# Variants of a minibinder against a B3/B4 tRNA-binding domain-containing protein

The target was a B3/B4 tRNA-binding domain-containing protein from Bacteroidales.

Target sequence: MLFFKYTSHYMGFCIVYFRIYNFAFMEMKIKIGEEILEVCSDFHVAVIYCKVKNTKHNDKLWDEIDLFTKKFTSSFSMEKIKKRPAIEATRDVYKRLGKDPNRYRPSGEALCRRLLKGQGLYQIDTIVDLINLVSLKTGYSIGGFDADKIEGNLRLGVGRANEPFEAIGRGTMNIEGLPVYRDSIGGIGNPSSDEERTKITSETKHLLMLINGYSGADGLKEAVDYSLELLRKYAYADQIKISIINGNN

Starting binder sequence: MIVYLQLYIYNENVWELYERIIPDDAEIIAEYSNQYIEIAKGFPDANAEIYVRTFEGKELARRKLH

Here is the predicted structure of the unmutated complex.
Amino acid sequence: MLFFKYTSHYMGFCIVYFRIYNFAFMEMKIKIGEEILEVCSDFHVAVIYCKVKNTKHNDKLWDEIDLFTKKFTSSFSMEKIKKRPAIEATRDVYKRLGKDPNRYRPSGEALCRRLLKGQGLYQIDTIVDLINLVSLKTGYSIGGFDADKIEGNLRLGVGRANEPFEAIGRGTMNIEGLPVYRDSIGGIGNPSSDEERTKITSETKHLLMLINGYSGADGLKEAVDYSLELLRKYAYADQIKISIINGNN
Amino acid sequence: MIVYLQLYIYNENVWELYERIIPDDAEIIAEYSNQYIEIAKGFPDANAEIYVRTFEGKELARRKLH
Repeated sequence: MLFFKYTSHYMGFCIVYFRIYNFAFMEMKIKIGEEILEVCSDFHVAVIYCKVKNTKHNDKLWDEIDLFTKKFTSSFSMEKIKKRPAIEATRDVYKRLGKDPNRYRPSGEALCRRLLKGQGLYQIDTIVDLINLVSLKTGYSIGGFDADKIEGNLRLGVGRANEPFEAIGRGTMNIEGLPVYRDSIGGIGNPSSDEERTKITSETKHLLMLINGYSGADGLKEAVDYSLELLRKYAYADQIKISIINGNN
Repeated sequence: MIVYLQLYIYNENVWELYERIIPDDAEIIAEYSNQYIEIAKGFPDANAEIYVRTFEGKELARRKLH
């Protein structure tokens, strides 16, 4: 093991910390707040961390997206969207927290509705596009983050009045009453939107992907398997770490 | 060529997967396997297994750690 052999100067803990990080020992911890467990005791989250290479577009990924979306629009109806287990459970949590899921629509639901209105999925970049495909296929609201921009550990809690949150492409968002992941700086994502500070870009080297199972453990392993398939194929994923965690962690 | 080296750690309360792409070379496989063995020591009450697999999913080797 080479954890500590390159302590090169007086600031040796910086080198040791970097070595531990590269050896996957510098892992981010995620704690599920009691305020979430009070409204969703069976909450599970699949946590995917990996090294990635992003691109602006991937033609083969978009062949898969186009094939899937044609099947989806021909066989799925607007009425059935709310009945998808992952979407229904997320909407129920919003209601229990006092948040209107029709105004602050979970992203998994929003993608389904956009597609059925004939608008297609947005083309953003390869990693965002594959995340949206997983979300559409599974119904989960999925967070995607530049892990190098996250400071410290994460805690899933509930947003507060006047809490700062700059939603990607939308400006300031009122997150009071929404489930929100926070790092040491502030909120990074909720089921309706991710935050600008930690967004995926063309420069992202390490991906954190959070699949939010408000419906519990059922279906999360399958969503992980599909995510891995797409990440390996289209984002050159390597040095992968995956955990499925709940309130007992 | 290249293979997946994988570590699975699991019991009723834990499910984790570690994976990396490495050359199909006995010395390199052993080196990275030793790193995974150290990770598994952090989970003494869980099952821990190392696999070497092709990109197609064919299992080339398996080692039960505990």

Every structure and binding outcome described here was predicted by computation, and none was measured.

## 1. Q35T/I39N

With the starting design as the template, Q35T/I39N left predicted affinity about the same. Both mutations placed small polar side chains in the binder's first helix. Neither residue at position 35 had a lasting contact with the target, and N39 lost only the marginal contact of I39 with target F23. Elsewhere, binder W15 gained packing against target V224. The template was retained.

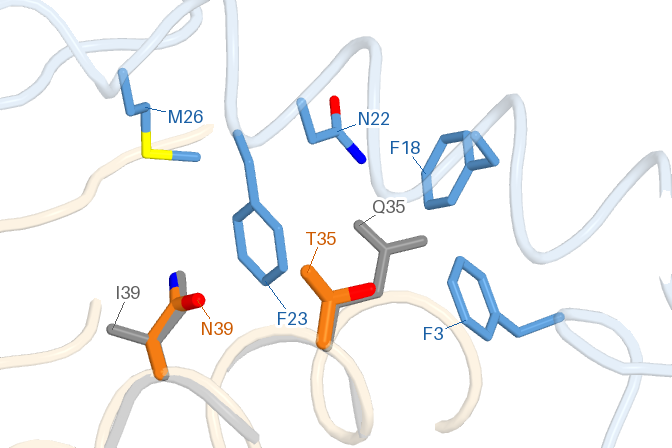
Q35T/I39N near target F18, N22 and F23, with the old binder overlaid on the new pose, old side chains in gray, new ones in orange and target residues in blue. Dashes in these pictures mark polar contacts in a single prediction; some don't hold up in repeat predictions, and the text doesn't count them.

## 2. W15Y/E16K

Predicted affinity was higher for W15Y/E16K, which became the template. In the binder's second strand, W15 had rested against target K221, I242 and I244 and formed a backbone hydrogen bond with I244. The smaller tyrosine kept all of these except the I242 contact. K16, like the glutamate before it, lay against target S243 and hydrogen-bonded to it.

The binder shifted, but the contacts showed no obvious gain. A positive charge may have suited the nearby target E27 better than a negative one, although this mutant alone could not separate the two mutations.

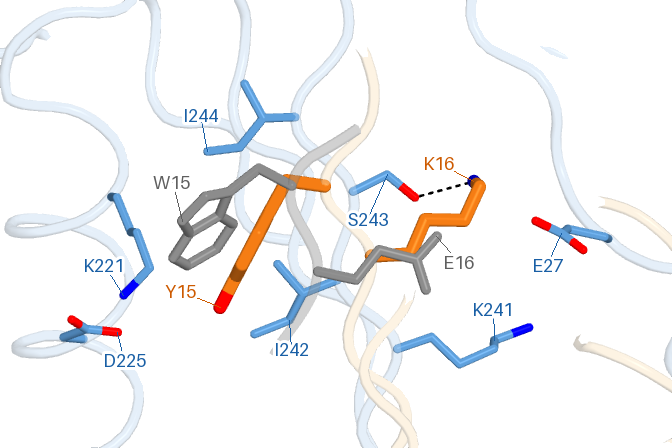
W15Y/E16K with target E27, K221, I242, S243 and I244.

## 3. E31Y

E31Y made no appreciable difference to predicted affinity and was not kept. The glutamate, in the binder's first helix, had no steady partner on the target, and the tyrosine only grazed target Y21 as the binder shifted. The ring probably buried too little surface to matter.

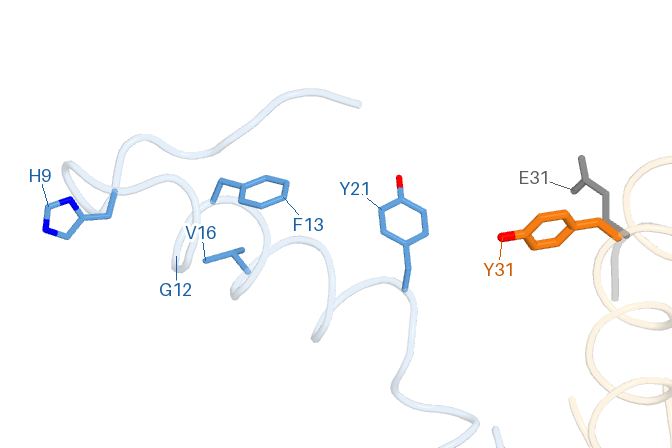
E31Y beside target H9, F13, V16 and Y21.

## 4. Q6E/Y18Q

Q6E/Y18Q gave far lower predicted affinity and was discarded. In the template, Q6 in the first strand lightly touched target R232, while Y18 in the second lay against target F23 and K241. The mutant could not be placed on the target with confidence, so its contacts could not be interpreted. Loss of the aromatic ring, the added charge or both may have been responsible.

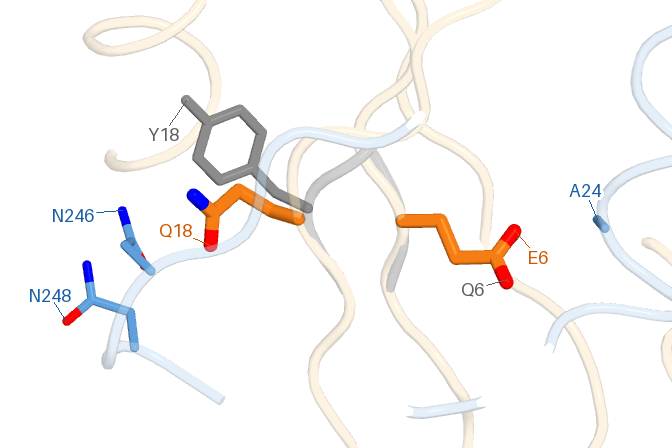
Q6E/Y18Q with the old binder overlaid on the new pose, showing target A24, N246 and N248.

## 5. V14R/K16E

Predicted affinity was lower with V14R/K16E, and the template stood. In the binder's second strand, V14 had no persistent contact, and R14 merely brushed target N249. E16 preserved the hydrogen bond and packing with target S243, while the binder moved and its Y18 gained contact with target F25.

Restoring the glutamate may have brought back repulsion from target E27, but an effect of the arginine could not be excluded.

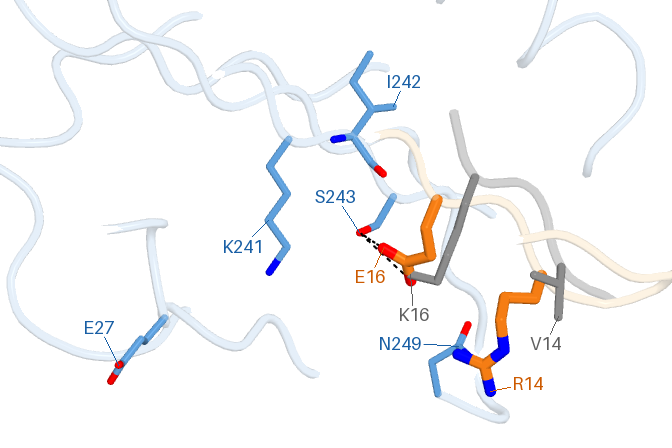
V14R/K16E with target E27, S243 and N249.

## 6. K16S

The single mutation K16S resulted in far lower predicted affinity and was rejected. Serine still hydrogen-bonded to target S243 but no longer packed against it. The hydrogen bond alone therefore appeared insufficient. Lysine offers both a long aliphatic stem for packing and a charge that can reach toward target E27, and serine has neither.

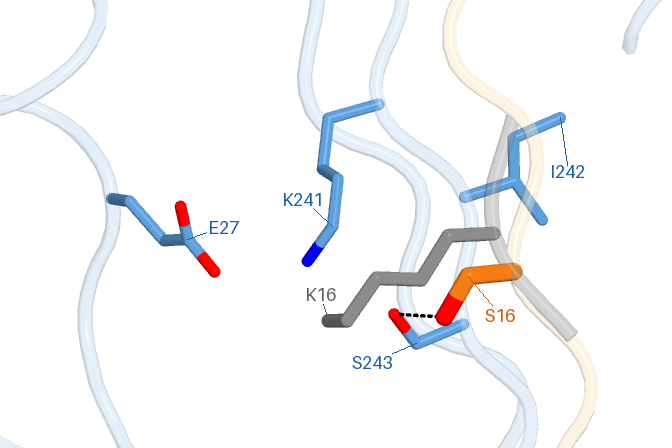
K16S with target E27, K241, I242 and S243.

## 7. K16I/R20A

K16I/R20A had lower predicted affinity than the template and was not carried forward. The binder shifted, and I16 made only glancing contacts with target I242 and S243, without the hydrogen bond. Farther along the strand, R20 had packed against target Q239, whereas alanine scarcely reached D238 and Q239.

Hydrophobic bulk seemed a poor substitute for lysine, though both positions lost contacts and either could have caused the decline.

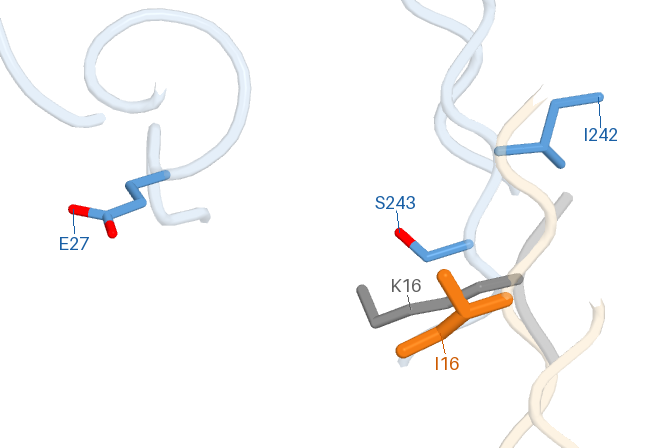
K16I beside target E27, I242 and S243.

## 8. Y15M/R20I

Y15M/R20I lowered predicted affinity, leaving the template in place. M15 kept the backbone hydrogen bond and packing with target I244 but lost target K221. Binder I20 retained contact with target Q239 and added F23, and binder Y32 gained contact with the target's own I20.

These additions did not compensate. A flat ring at position 15 plausibly covered the stem of target K221 better than flexible methionine did, although Y15M was not tested alone.

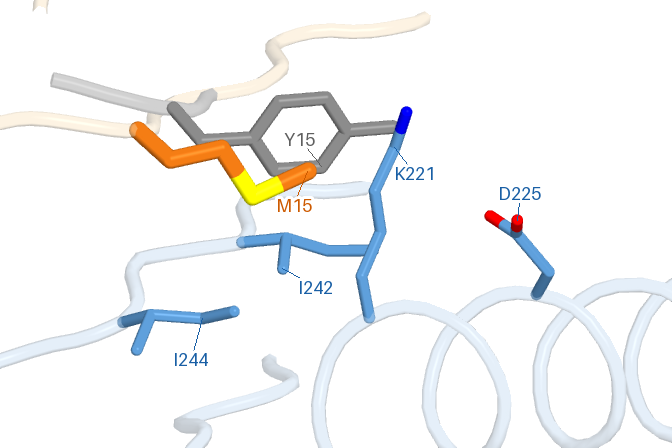
Y15M with target K221, D225, I242 and I244.

## 9. R20Q

Predicted affinity was essentially unchanged by R20Q, so arginine was retained. The glutamine lay against target F23 instead of Q239, and binder Y18 gained packing against target E27. Position 20 thus appeared not to require a positive charge, at least when another long polar side chain took its place.

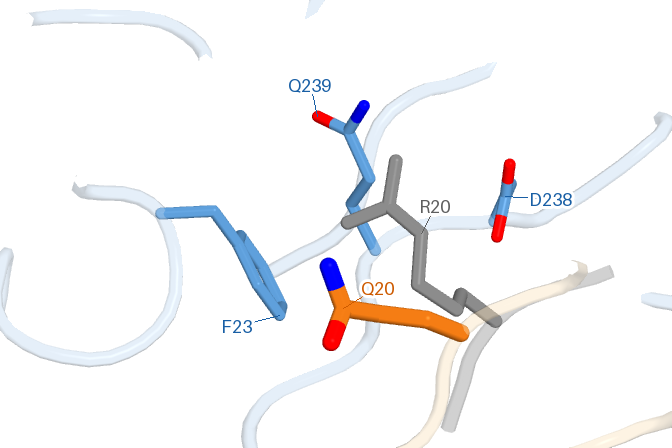
R20Q with target F23, D238 and Q239.

## 10. Y18Q/E27L

The binder mutant Y18Q/E27L showed lower predicted affinity and was set aside. The pose changed, and Q18 kept contact with target K241 but lost F23. Binder position 27, in the first helix, made no stable contact as either glutamate or leucine.

Both mutants containing Y18Q had fared poorly, which suggested that the aromatic ring was useful. Each carried a second mutation, however, so this remained an inference.

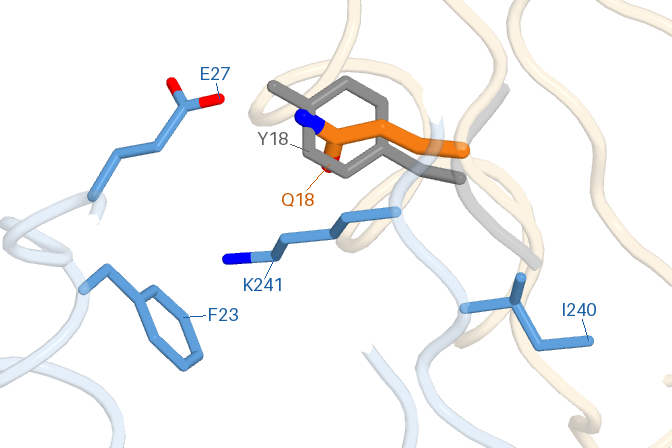
Y18Q with target F23, E27, I240 and K241.

## 11. E31Q

E31Q left predicted affinity at about the template's level and was not adopted. Neither residue engaged the target steadily, although binder Y18 again picked up target E27. Together with E31Y, this indicated that the helical position tolerated acidic, neutral polar and aromatic side chains alike.

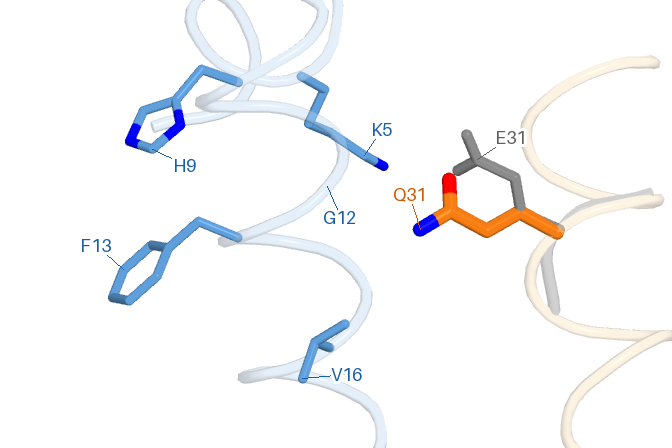
E31Q near target K5, H9, F13 and V16.

## 12. Y18F/E19V

Far lower predicted affinity followed Y18F/E19V, and the mutant was dropped. F18 still packed against target K241 but lost F23. E19 had formed a salt bridge with R232 in a target helix. Valine could not do so, although it preserved the backbone hydrogen bonds with target Q239 and I240 and the packing against I240.

Intact strand pairing was evidently not enough. The lost salt bridge was a likely cause, but removal of the tyrosine hydroxyl may also have contributed.

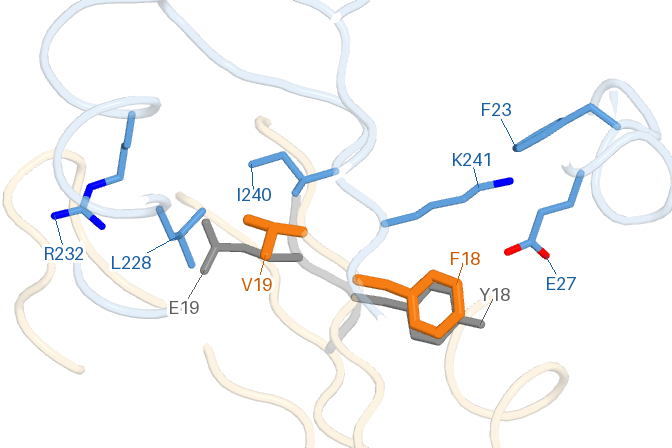
Y18F/E19V with target F23, E27, R232, I240 and K241.

## 13. Q35L

With Q35L, predicted affinity stayed about the same, as did the template. Binder Q35 had only skimmed target I20, whereas leucine packed against target Y17 and I20, and binder Y32 also met target I20. The contacts did not explain why this extra hydrophobic packing brought no benefit.

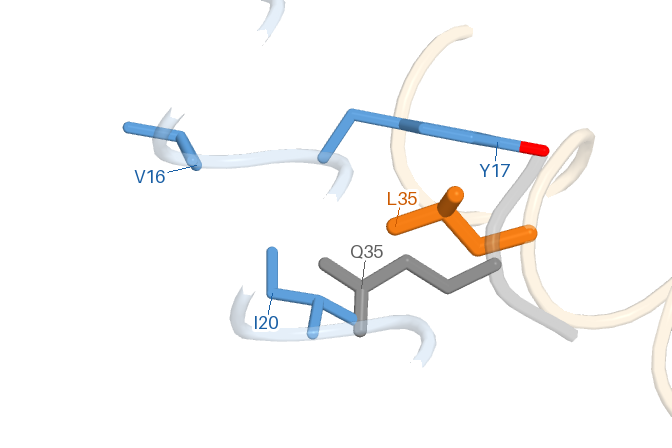
Q35L with target V16, Y17 and I20.

## 14. L17F

L17F gave higher predicted affinity and became the new template. In the middle of the binder's second strand, L17 had packed against target I242 and shared a backbone hydrogen bond with it. Phenylalanine kept both interactions and also reached L228 in the adjacent target helix. The larger ring probably filled the hydrophobic space between the target's strand and helix more completely.

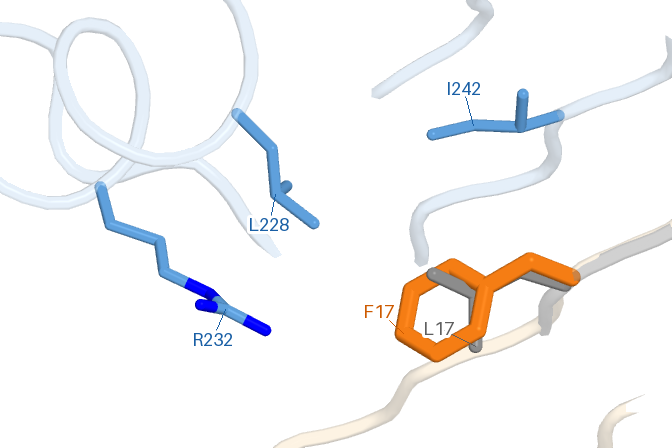
L17F with target L228, R232 and I242.

## 15. Q6Y

Against the new template, Q6Y had far lower predicted affinity and was rejected. Binder Q6 had made slight contact with target R232, while tyrosine had no consistent partner. The binder shifted, and its Y15 gained packing against target I242.

So small a loss of contact did not account for the outcome. The bulky ring may have disturbed how the binder's sheet sat on the target.

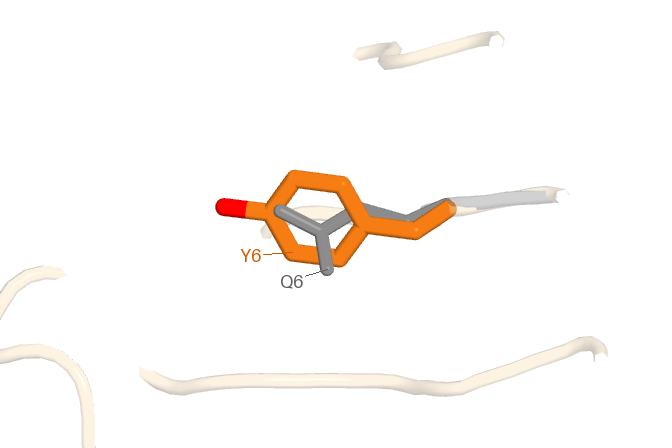
Q6Y with the old binder overlaid on the new pose and no target residue near enough to be drawn.

## The best design and what the predictions favored

The best design was W15Y/E16K/L17F, with a confidently modelled interface and far higher predicted affinity than the starting design.

Final binder sequence: MIVYLQLYIYNENVYKFYERIIPDDAEIIAEYSNQYIEIAKGFPDANAEIYVRTFEGKELARRKLH

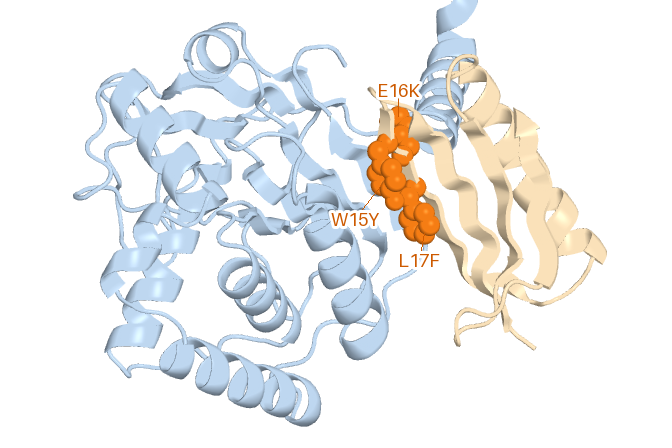
The final complex, with the target in pale blue, the binder in pale orange and the W15Y/E16K/L17F side chains as orange spheres.

Binder residues 15 to 21 carried the interface by pairing with a target strand. Backbone hydrogen bonds joined binder Y15 to target I244, F17 to I242, and E19 to Q239 and I240, while binder I21 packed against target D238 and made a backbone hydrogen bond to it.

On one face of the binder strand, the predictions favored an aromatic residue at 15 against target K221 and I244, phenylalanine at 17 against L228 and I242, and glutamate at 19 opposite R232. On the other face, they favored lysine at 16, which in the final model formed a salt bridge with target E27 and a hydrogen bond with S243, and tyrosine at 18, which hydrogen-bonded to target E27 and lay against K241. Position 20 accepted arginine or glutamine. The preferences at 16 and 17 were supported by single mutations, whereas those at 15, 18 and 19 were inferred from double mutants.

The predictions argued against a short, branched or acidic residue at 16, loss of the rings at 15 and 18 or the charge at 19, and replacement of binder Q6, particularly by tyrosine. Mutations at helix positions 31, 35 and 39 brought no predicted gain, even when they added contacts.